The target was a Nif11 domain/cupin domain protein from Peptoniphilaceae. Its site combined a patch of β-strands with neighbouring loops rich in acidic residues, and the binder, a nanobody, approached it through CDR2 and CDR3.

Target: MDKLYNIFKNIRFSSEDEIEEKIYEDDGIKVIRTMSLDQVTGFYDQDELEIVFLLKGKAQIEYEDGRRLDLGEGDSLVIRPHEIHRVSWQEEAVWLCIFRK

Starting nanobody: QVQLVESGGGLVQAGGSLRLSCAVSGRTVDIAGAGWFRQAPGKEREFVATIGDLKPRKLYADSVKGRFTISRDTAKNMVFLQMNSLKIEDTALYYCAVSERGAGLKADSEEYYDYWGQGTQVTVSS

Backbone model:
Amino acid sequence: MDKLYNIFKNIRFSSEDEIEEKIYEDDGIKVIRTMSLDQVTGFYDQDELEIVFLLKGKAQIEYEDGRRLDLGEGDSLVIRPHEIHRVSWQEEAVWLCIFRK
Amino acid sequence: QVQLVESGGGLVQAGGSLRLSCAVSGRTVDIAGAGWFRQAPGKEREFVATIGDLKPRKLYADSVKGRFTISRDTAKNMVFLQMNSLKIEDTALYYCAVSERGAGLKADSEEYYDYWGQGTQVTVSS
Repeated sequence: MDKLYNIFKNIRFSSEDEIEEKIYEDDGIKVIRTMSLDQVTGFYDQDELEIVFLLKGKAQIEYEDGRRLDLGEGDSLVIRPHEIHRVSWQEEAVWLCIFRK
Repeated sequence: QVQLVESGGGLVQAGGSLRLSCAVSGRTVDIAGAGWFRQAPGKEREFVATIGDLKPRKLYADSVKGRFTISRDTAKNMVFLQMNSLKIEDTALYYCAVSERGAGLKADSEEYYDYWGQGTQVTVSS
């Protein structure tokens, strides 16, 4: 039986790394909460389609071709398989990350 | 105690392909990330690729982008490195490494990794 989860409770940040927490996983989908203080990431490549929501804070996504998207609270976007991207900056960000397997 | 055993190395002609495998065994199942590093003769060990666990995002060294693919089979505790279009400069001892730490933002650094294998030799000839 699944336990009720509140994505806005127990938010915490670390200066050493992002904090990732699995909300749900089965054979088709994985759902992750990510809490990021201010970290800049490398350019990620991934096999999975990802739907990402920025629920708190601010962030910027940069693509390999240099295009940049500023995100505020409530913004979402789809990251397609092998669409190379990074978080170029963020401020106390709470993310909902959904991966389709 | 976590143990890592690499395999799949060998001699290959430039332009060829190899697939490296890393078997991860031991008591811990909380592997936060897995990666490959390499050390050429006379050089320092350098980052090649990493893959996260919760978020299966991949990061590659610029020198291998587009040619190498890291992957993982969590059910079998295996990590793989598919190496295509091999070049002479890819000749090195290749190490598998795993970490029990965080999201892996510094997974291109050796200090992120807690356990290391013995290495498997890859030799690329002209």

Numbering ran sequentially along each chain, without an antibody scheme. All structures and changes in binding came from a computer model's assessment of predicted interfaces, and none was measured.

## Step 1: positions 54, 104 and 105

With L54→N, G104→R and L105→F, predicted affinity decreased sharply, and the variant could not be placed reliably. In CDR2, L54 had rested on target E20 and K22, while in CDR3 the backbones of G104 and L105 had hydrogen-bonded to target D17. Bulkier residues may have disturbed that loop.

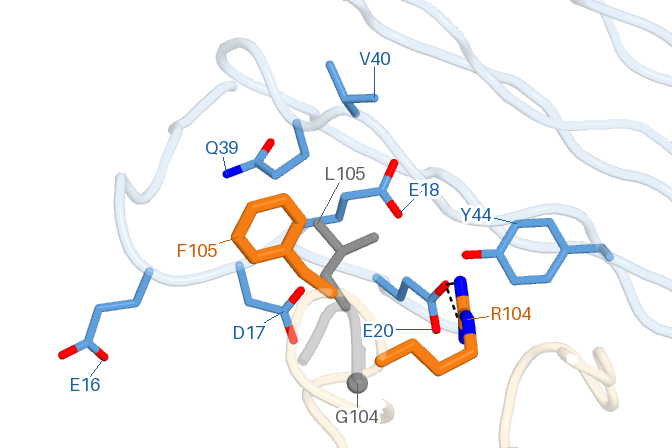
L105→F and G104→R near target D17, E18 and Q39, with old side chains gray, new ones orange and target residues blue. Each close-up shows one of several predicted models, with close polar atoms joined by dashes; the text goes by what most predictions agree on, which may be fewer bonds.

## Step 2: positions 55, 56 and 59

K55→F, P56→Y and L59→M, all in CDR2, made a far poorer predicted binder with no dependable pose. K55 had lain along target I32, C97 and F99, forming a salt bridge with E20 and a hydrogen bond to T34. Phenylalanine could supply neither polar interaction.

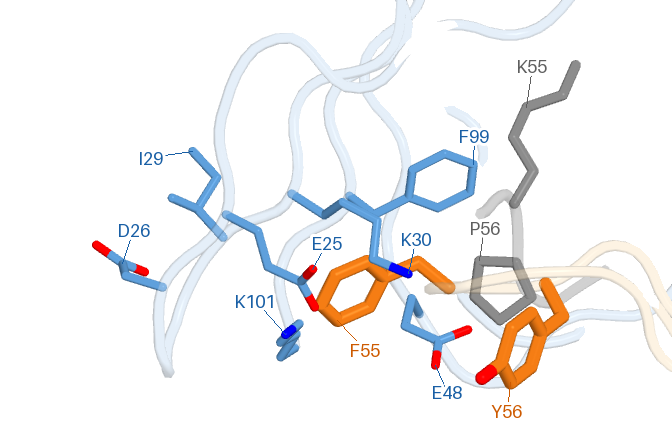
K55→F and P56→Y, laid onto the earlier pose, near target K30, E48 and F99.

## Step 3: positions 55, 57 and 105

The variant carrying K55→R, R57→Q and L105→V ranked much worse, and its placement was uncertain. Glutamine could not reproduce the salt bridge from R57 to target E50. Arginine preserved the charge at 55, though its broader tip may have fitted less well.

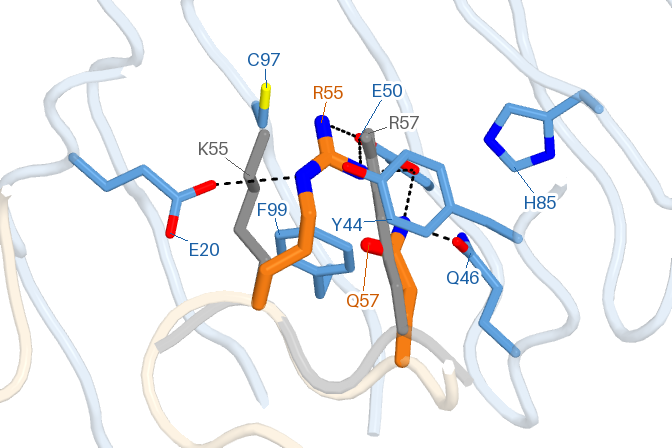
K55→R and R57→Q near target E20, Y44 and E50.

## Step 4: positions 57, 105 and 108

After R57→Y, L105→T and D108→W, computed binding went up, and this became the running best. Y57 exchanged arginine's salt bridge with target E50 for a hydrogen bond, and lay against Y44, Q46, E50 and F99. T105 lost leucine's contact with target T41 but added a hydrogen bond to D17. W108 made no lasting contact. Both new hydroxyls plausibly suited their acidic partners, although no replacement was tested alone.

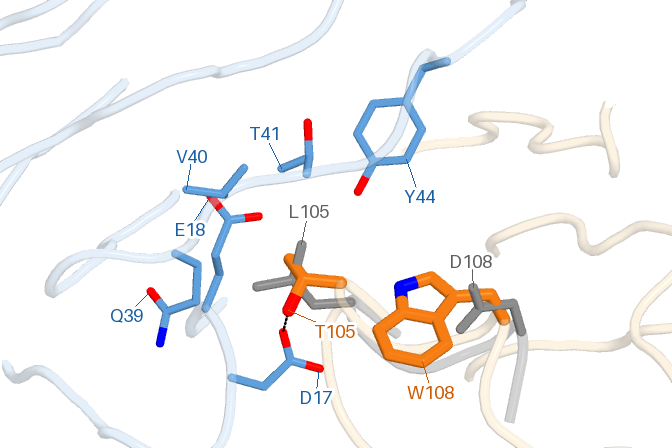
L105→T and D108→W, with target D17, E18 and Q39.

## Step 5: positions 57, 103 and 105

Y57→R, A103→S and T105→E ranked far worse than the running best, yielding no trustworthy pose. The aromatic ring at 57 was gone, and glutamate at 105 would have faced target D17 and E18, probably meeting repulsion where threonine had hydrogen-bonded.

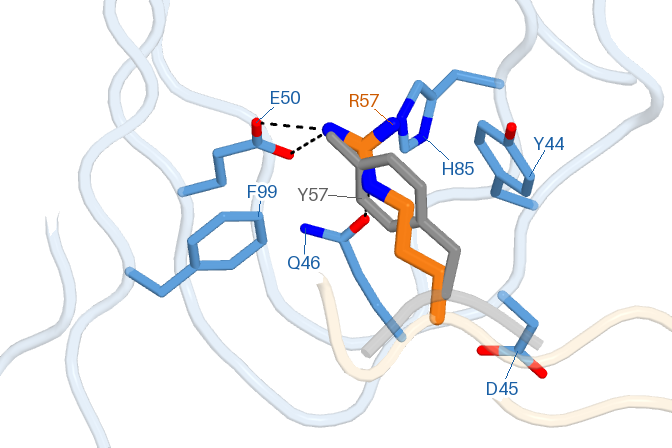
Y57→R near target Y44, Q46 and E50.

## Step 6: positions 55, 56 and 105

With K55→D, P56→M and T105→G, the nanobody was predicted to bind much more weakly, and in a different pose. D55 brought a negative charge close to target E20, formerly lysine's salt-bridge partner. M56 touched target I32 and F99, while G105 left D17 for a backbone bond with F43. The charge reversal was one likely contributor.

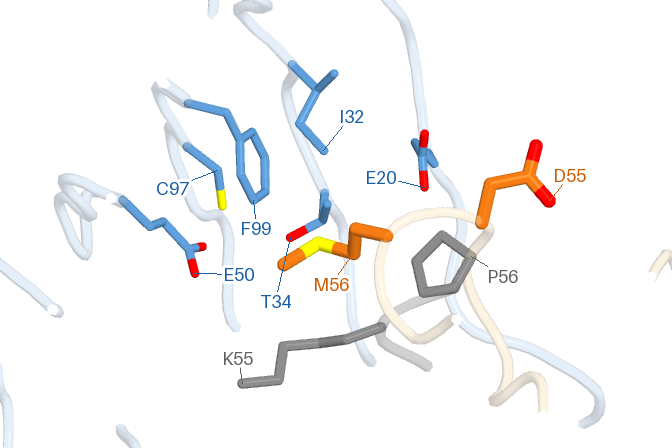
K55→D and P56→M near target E20, I32 and F99, with the old binder laid onto the new pose.

## Step 7: positions 57, 103 and 105

Computed binding went down steeply with Y57→R, A103→S and T105→S. R57 recovered its salt bridge to target E50 but lacked tyrosine's contact with F99. Both serines hydrogen-bonded to target D17, yet S105 no longer reached Q39, and binder K55 lost its packing on target T34. Polar bonds apparently did not compensate for lost packing. Unlike step 5, which differed only in having E105, this variant kept a defined pose.

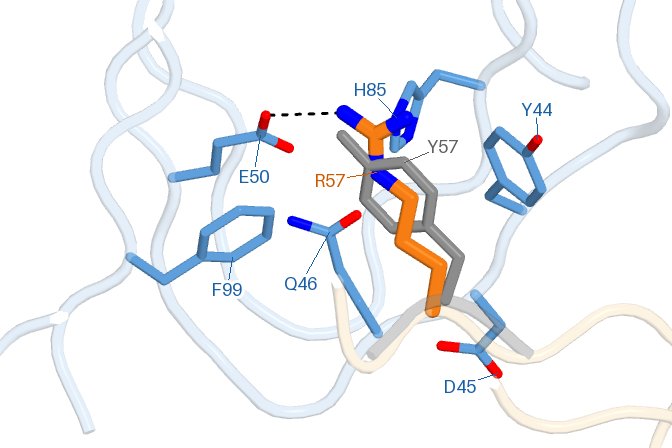
Y57→R beside target Q46, E50 and F99.

## Step 8: positions 57, 59 and 112

Y57→F, L59→A and Y112→D gave a much poorer predicted binder whose position was unresolved. Phenylalanine lacked the hydroxyl for bonding to target E50, and alanine was probably too short to cover target G42 and F43 as L59 had. In CDR3, Y112 had only grazed target D17.

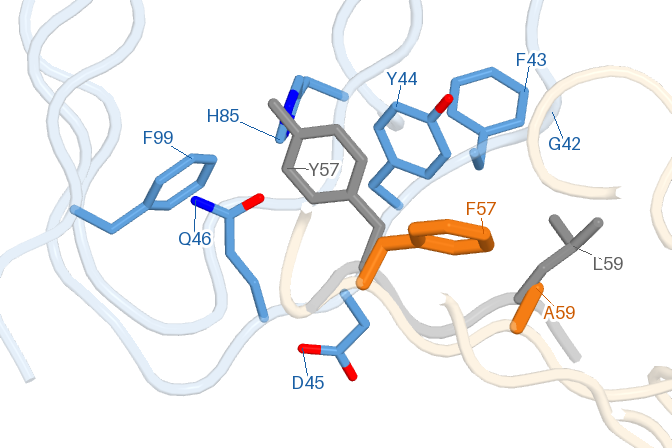
Y57→F and L59→A near target G42, F43 and Y44.

## Step 9: position 57

On its own, Y57→D greatly decreased predicted affinity and left no reliable pose. Aspartate removed the ring that had met target Y44 and F99 and would have put a negative charge near E50. Either effect could have explained the loss.

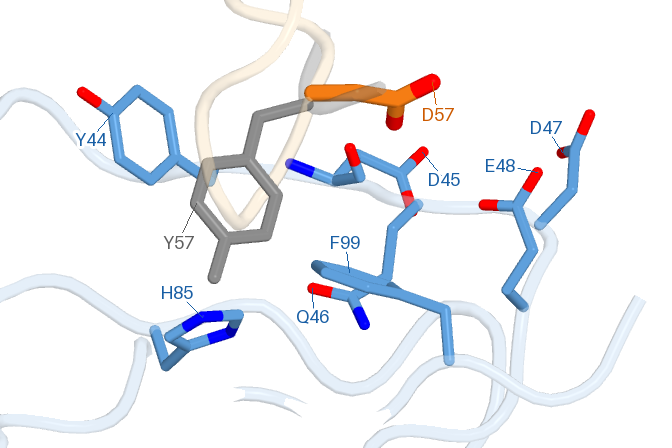
Y57→D, laid onto the earlier pose, near target Y44, Q46 and F99.

## Step 10: positions 56, 59 and 104

The combination of P56→L, L59→E and G104→V ranked far worse, with no convincing placement. P56 had sat against target E48 and F99, and L59 against G42 and F43. Proline's rigidity and glycine's backbone freedom may each have helped shape their loops.

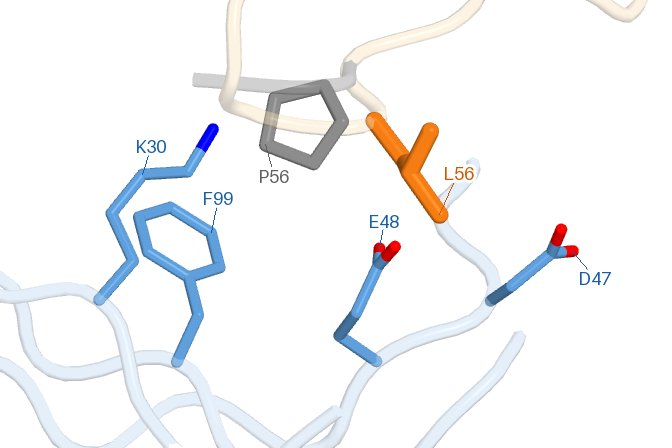
P56→L, laid onto the earlier pose, near target E48 and F99.

## Step 11: positions 54, 57 and 102

L54→D, Y57→L and G102→M were together predicted to bind far more weakly, and no pose was secure. Aspartate would have brought like charge toward target E20, where L54 had packed alongside K22 and I32. Leucine at 57 could not hydrogen-bond to target E50. G102 had scarcely met the target.

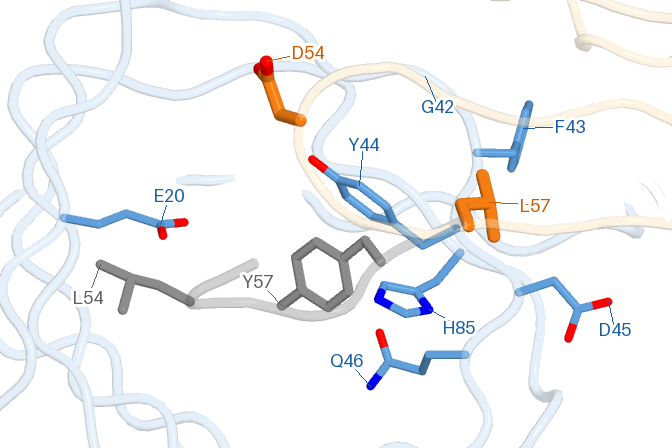
Y57→L and L54→D near target E20, Y44 and Q46.

## Step 12: position 53

The single CDR2 replacement D53→Y increased predicted affinity and was carried into the running best. Both residues made the same backbone hydrogen bond to target K30, so the contacts did not explain the gain. Removing a negative charge near an acidic target may have helped.

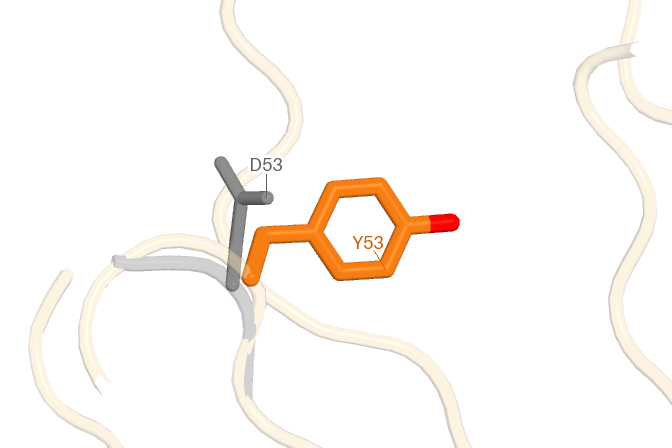
D53→Y, with no target residue close enough to be drawn.

## Step 13: positions 57, 58 and 112

With Y57→L, K58→G and Y112→G, computed binding went down heavily, and the complex could not be modelled with confidence. K58 had paired backbones with target D45 and formed a salt bridge with D47. Glycine removed that charge and may have loosened the backbone, while leucine again lacked tyrosine's hydroxyl.

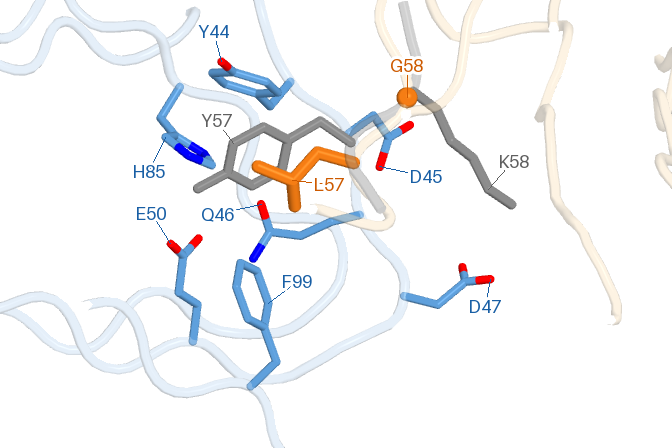
Y57→L and K58→G near target D45, D47 and E50.

## Step 14: positions 55, 56 and 112

K55→I, P56→Y and Y112→G produced a far poorer predicted binder without a settled pose. Isoleucine offered hydrocarbon to target I32 and F99 but no amine for E20 or T34. Tyrosine may also have crowded the spot where P56 had met target E48 and F99.

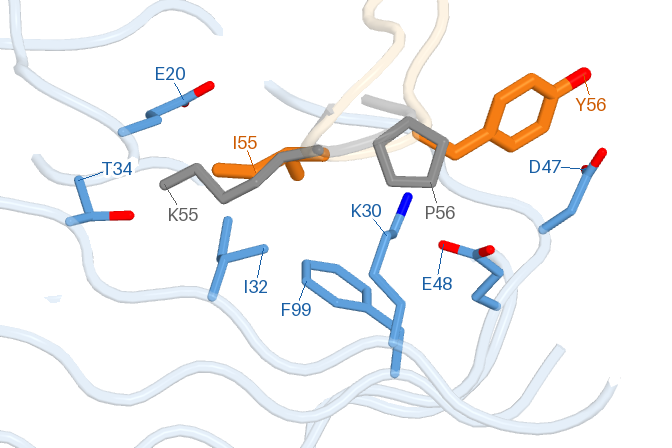
K55→I and P56→Y near target E20, I32 and F99.

## Step 15: position 105

T105→S alone ranked worse. Serine kept both hydrogen bonds to target D17 and the contact with Q39, but no longer packed against D17 or E18. Although binder A103 regained a backbone bond to target D17, the comparison suggested that threonine's methyl group supplied useful packing.

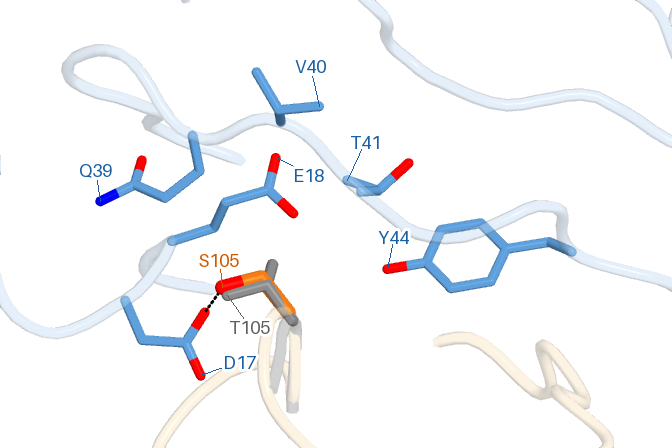
T105→S beside target D17, E18 and Q39.

## Step 16: positions 54, 103 and 112

Predicted affinity decreased greatly with L54→Y, A103→E and Y112→L. Y54 retained its contacts with target E20 and K30 but lost K22 and I32. Whereas A103 had nestled against target E18 and E20, E103 only brushed D17 and E20, perhaps through repulsion. L112 made no persistent contact. Binder G104 lost its bond to target D17, though T105 gained contact with T41.

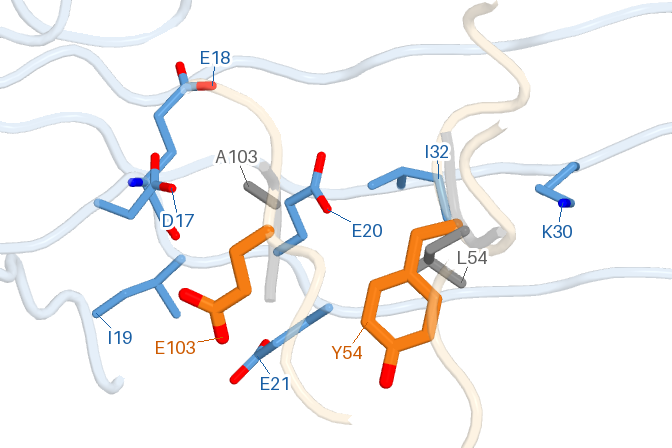
L54→Y and A103→E near target D17, E20 and I32.

## Step 17: positions 32, 52 and 109

A32→K, G52→L and S109→V made a better predicted binder, which became the running best. In CDR2, L52 reached target Y44, which glycine had not engaged. Binder A103 also recovered its backbone bond to target D17, and T105 touched T41. Neither K32 in CDR1 nor V109 in CDR3 made sustained contact. The added packing was a plausible cause, but was not isolated.

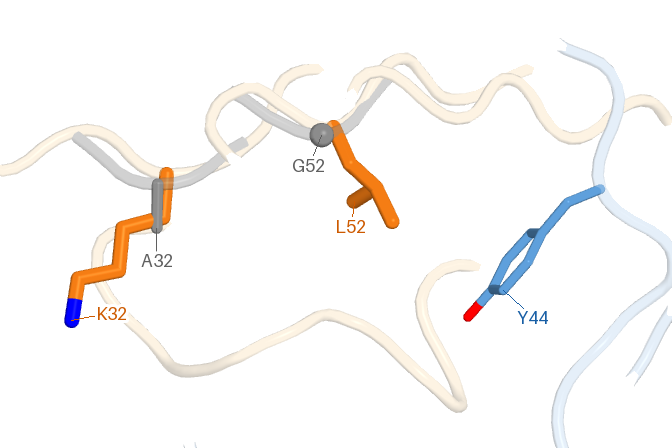
G52→L and A32→K, with target Y44.

## Step 18: positions 100, 105 and 106

The CDR3 replacements E100→L, T105→L and K106→A ranked much worse. L105 covered the same target residues as threonine but lost both hydrogen bonds to D17, and binder L59 slipped off target F43. Positions 100 and 106 had no stable contacts before or after, so the lost bonds were a likely factor.

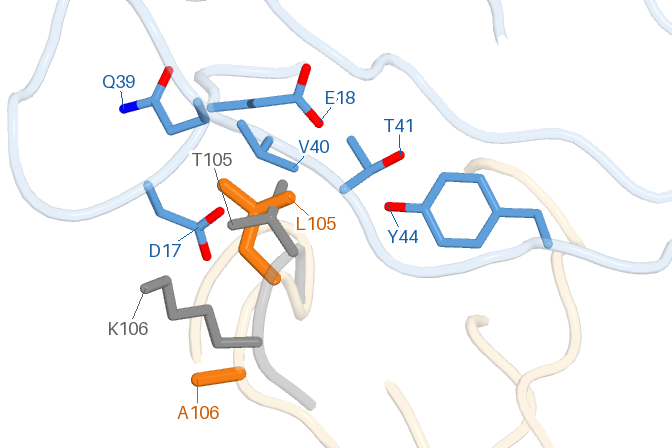
T105→L and K106→A, with target D17, Q39 and T41.

## Step 19: positions 55, 56 and 58

With K55→P, P56→R and K58→H, the nanobody was predicted to bind far more weakly and had no credible pose. The lysines that had formed salt bridges with target E20 and D47 were both removed, and shifting the proline may have reshaped CDR2.

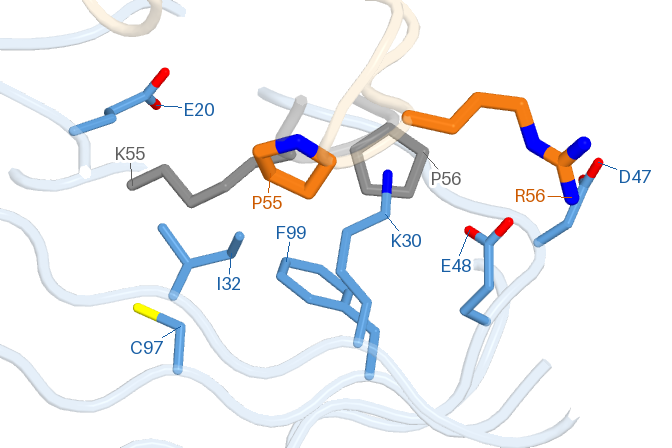
K55→P and P56→R, laid onto the earlier pose, near target E20, E48 and F99.

## The resulting design

The best design overall came from step 17 and carried A32→K, G52→L, D53→Y, R57→Y, L105→T, D108→W and S109→V. It ranked far better than the start, and its interface was confidently predicted, including a salt bridge from framework K65 to target E64.

Final nanobody: QVQLVESGGGLVQAGGSLRLSCAVSGRTVDIKGAGWFRQAPGKEREFVATILYLKPYKLYADSVKGRFTISRDTAKNMVFLQMNSLKIEDTALYYCAVSERGAGTKAWVEEYYDYWGQGTQVTVSS

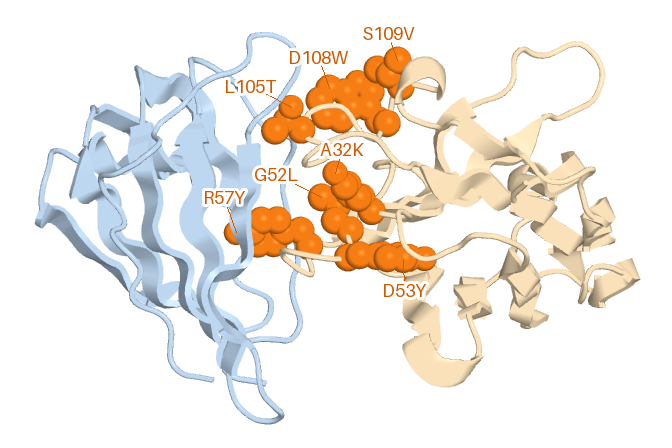
The final complex, with the target pale blue, the binder pale orange and side chains differing from the start as orange spheres.

The predictions favored an interface carried by binder positions 52–59 and 103–105. In CDR2, they favored lysine at 55, laying its hydrocarbon over target I32, C97 and F99 and pairing its charge with E20, and tyrosine at 57, joining aromatic packing to a hydrogen bond with target E50. Tyrosine also outranked aspartate at 53. The best design had leucines at 52, 54 and 59 for packing, proline at 56, and lysine at 58 for target D47, though these were only ever changed in combination.

In CDR3, the predictions favored small residues at 103 and 104, with backbones bonded to target D17, and threonine at 105 for both hydroxyl and methyl. They argued against acidic side chains facing the target's carboxylates, and against giving up either packing or polar bonding at 55, 57 and 105.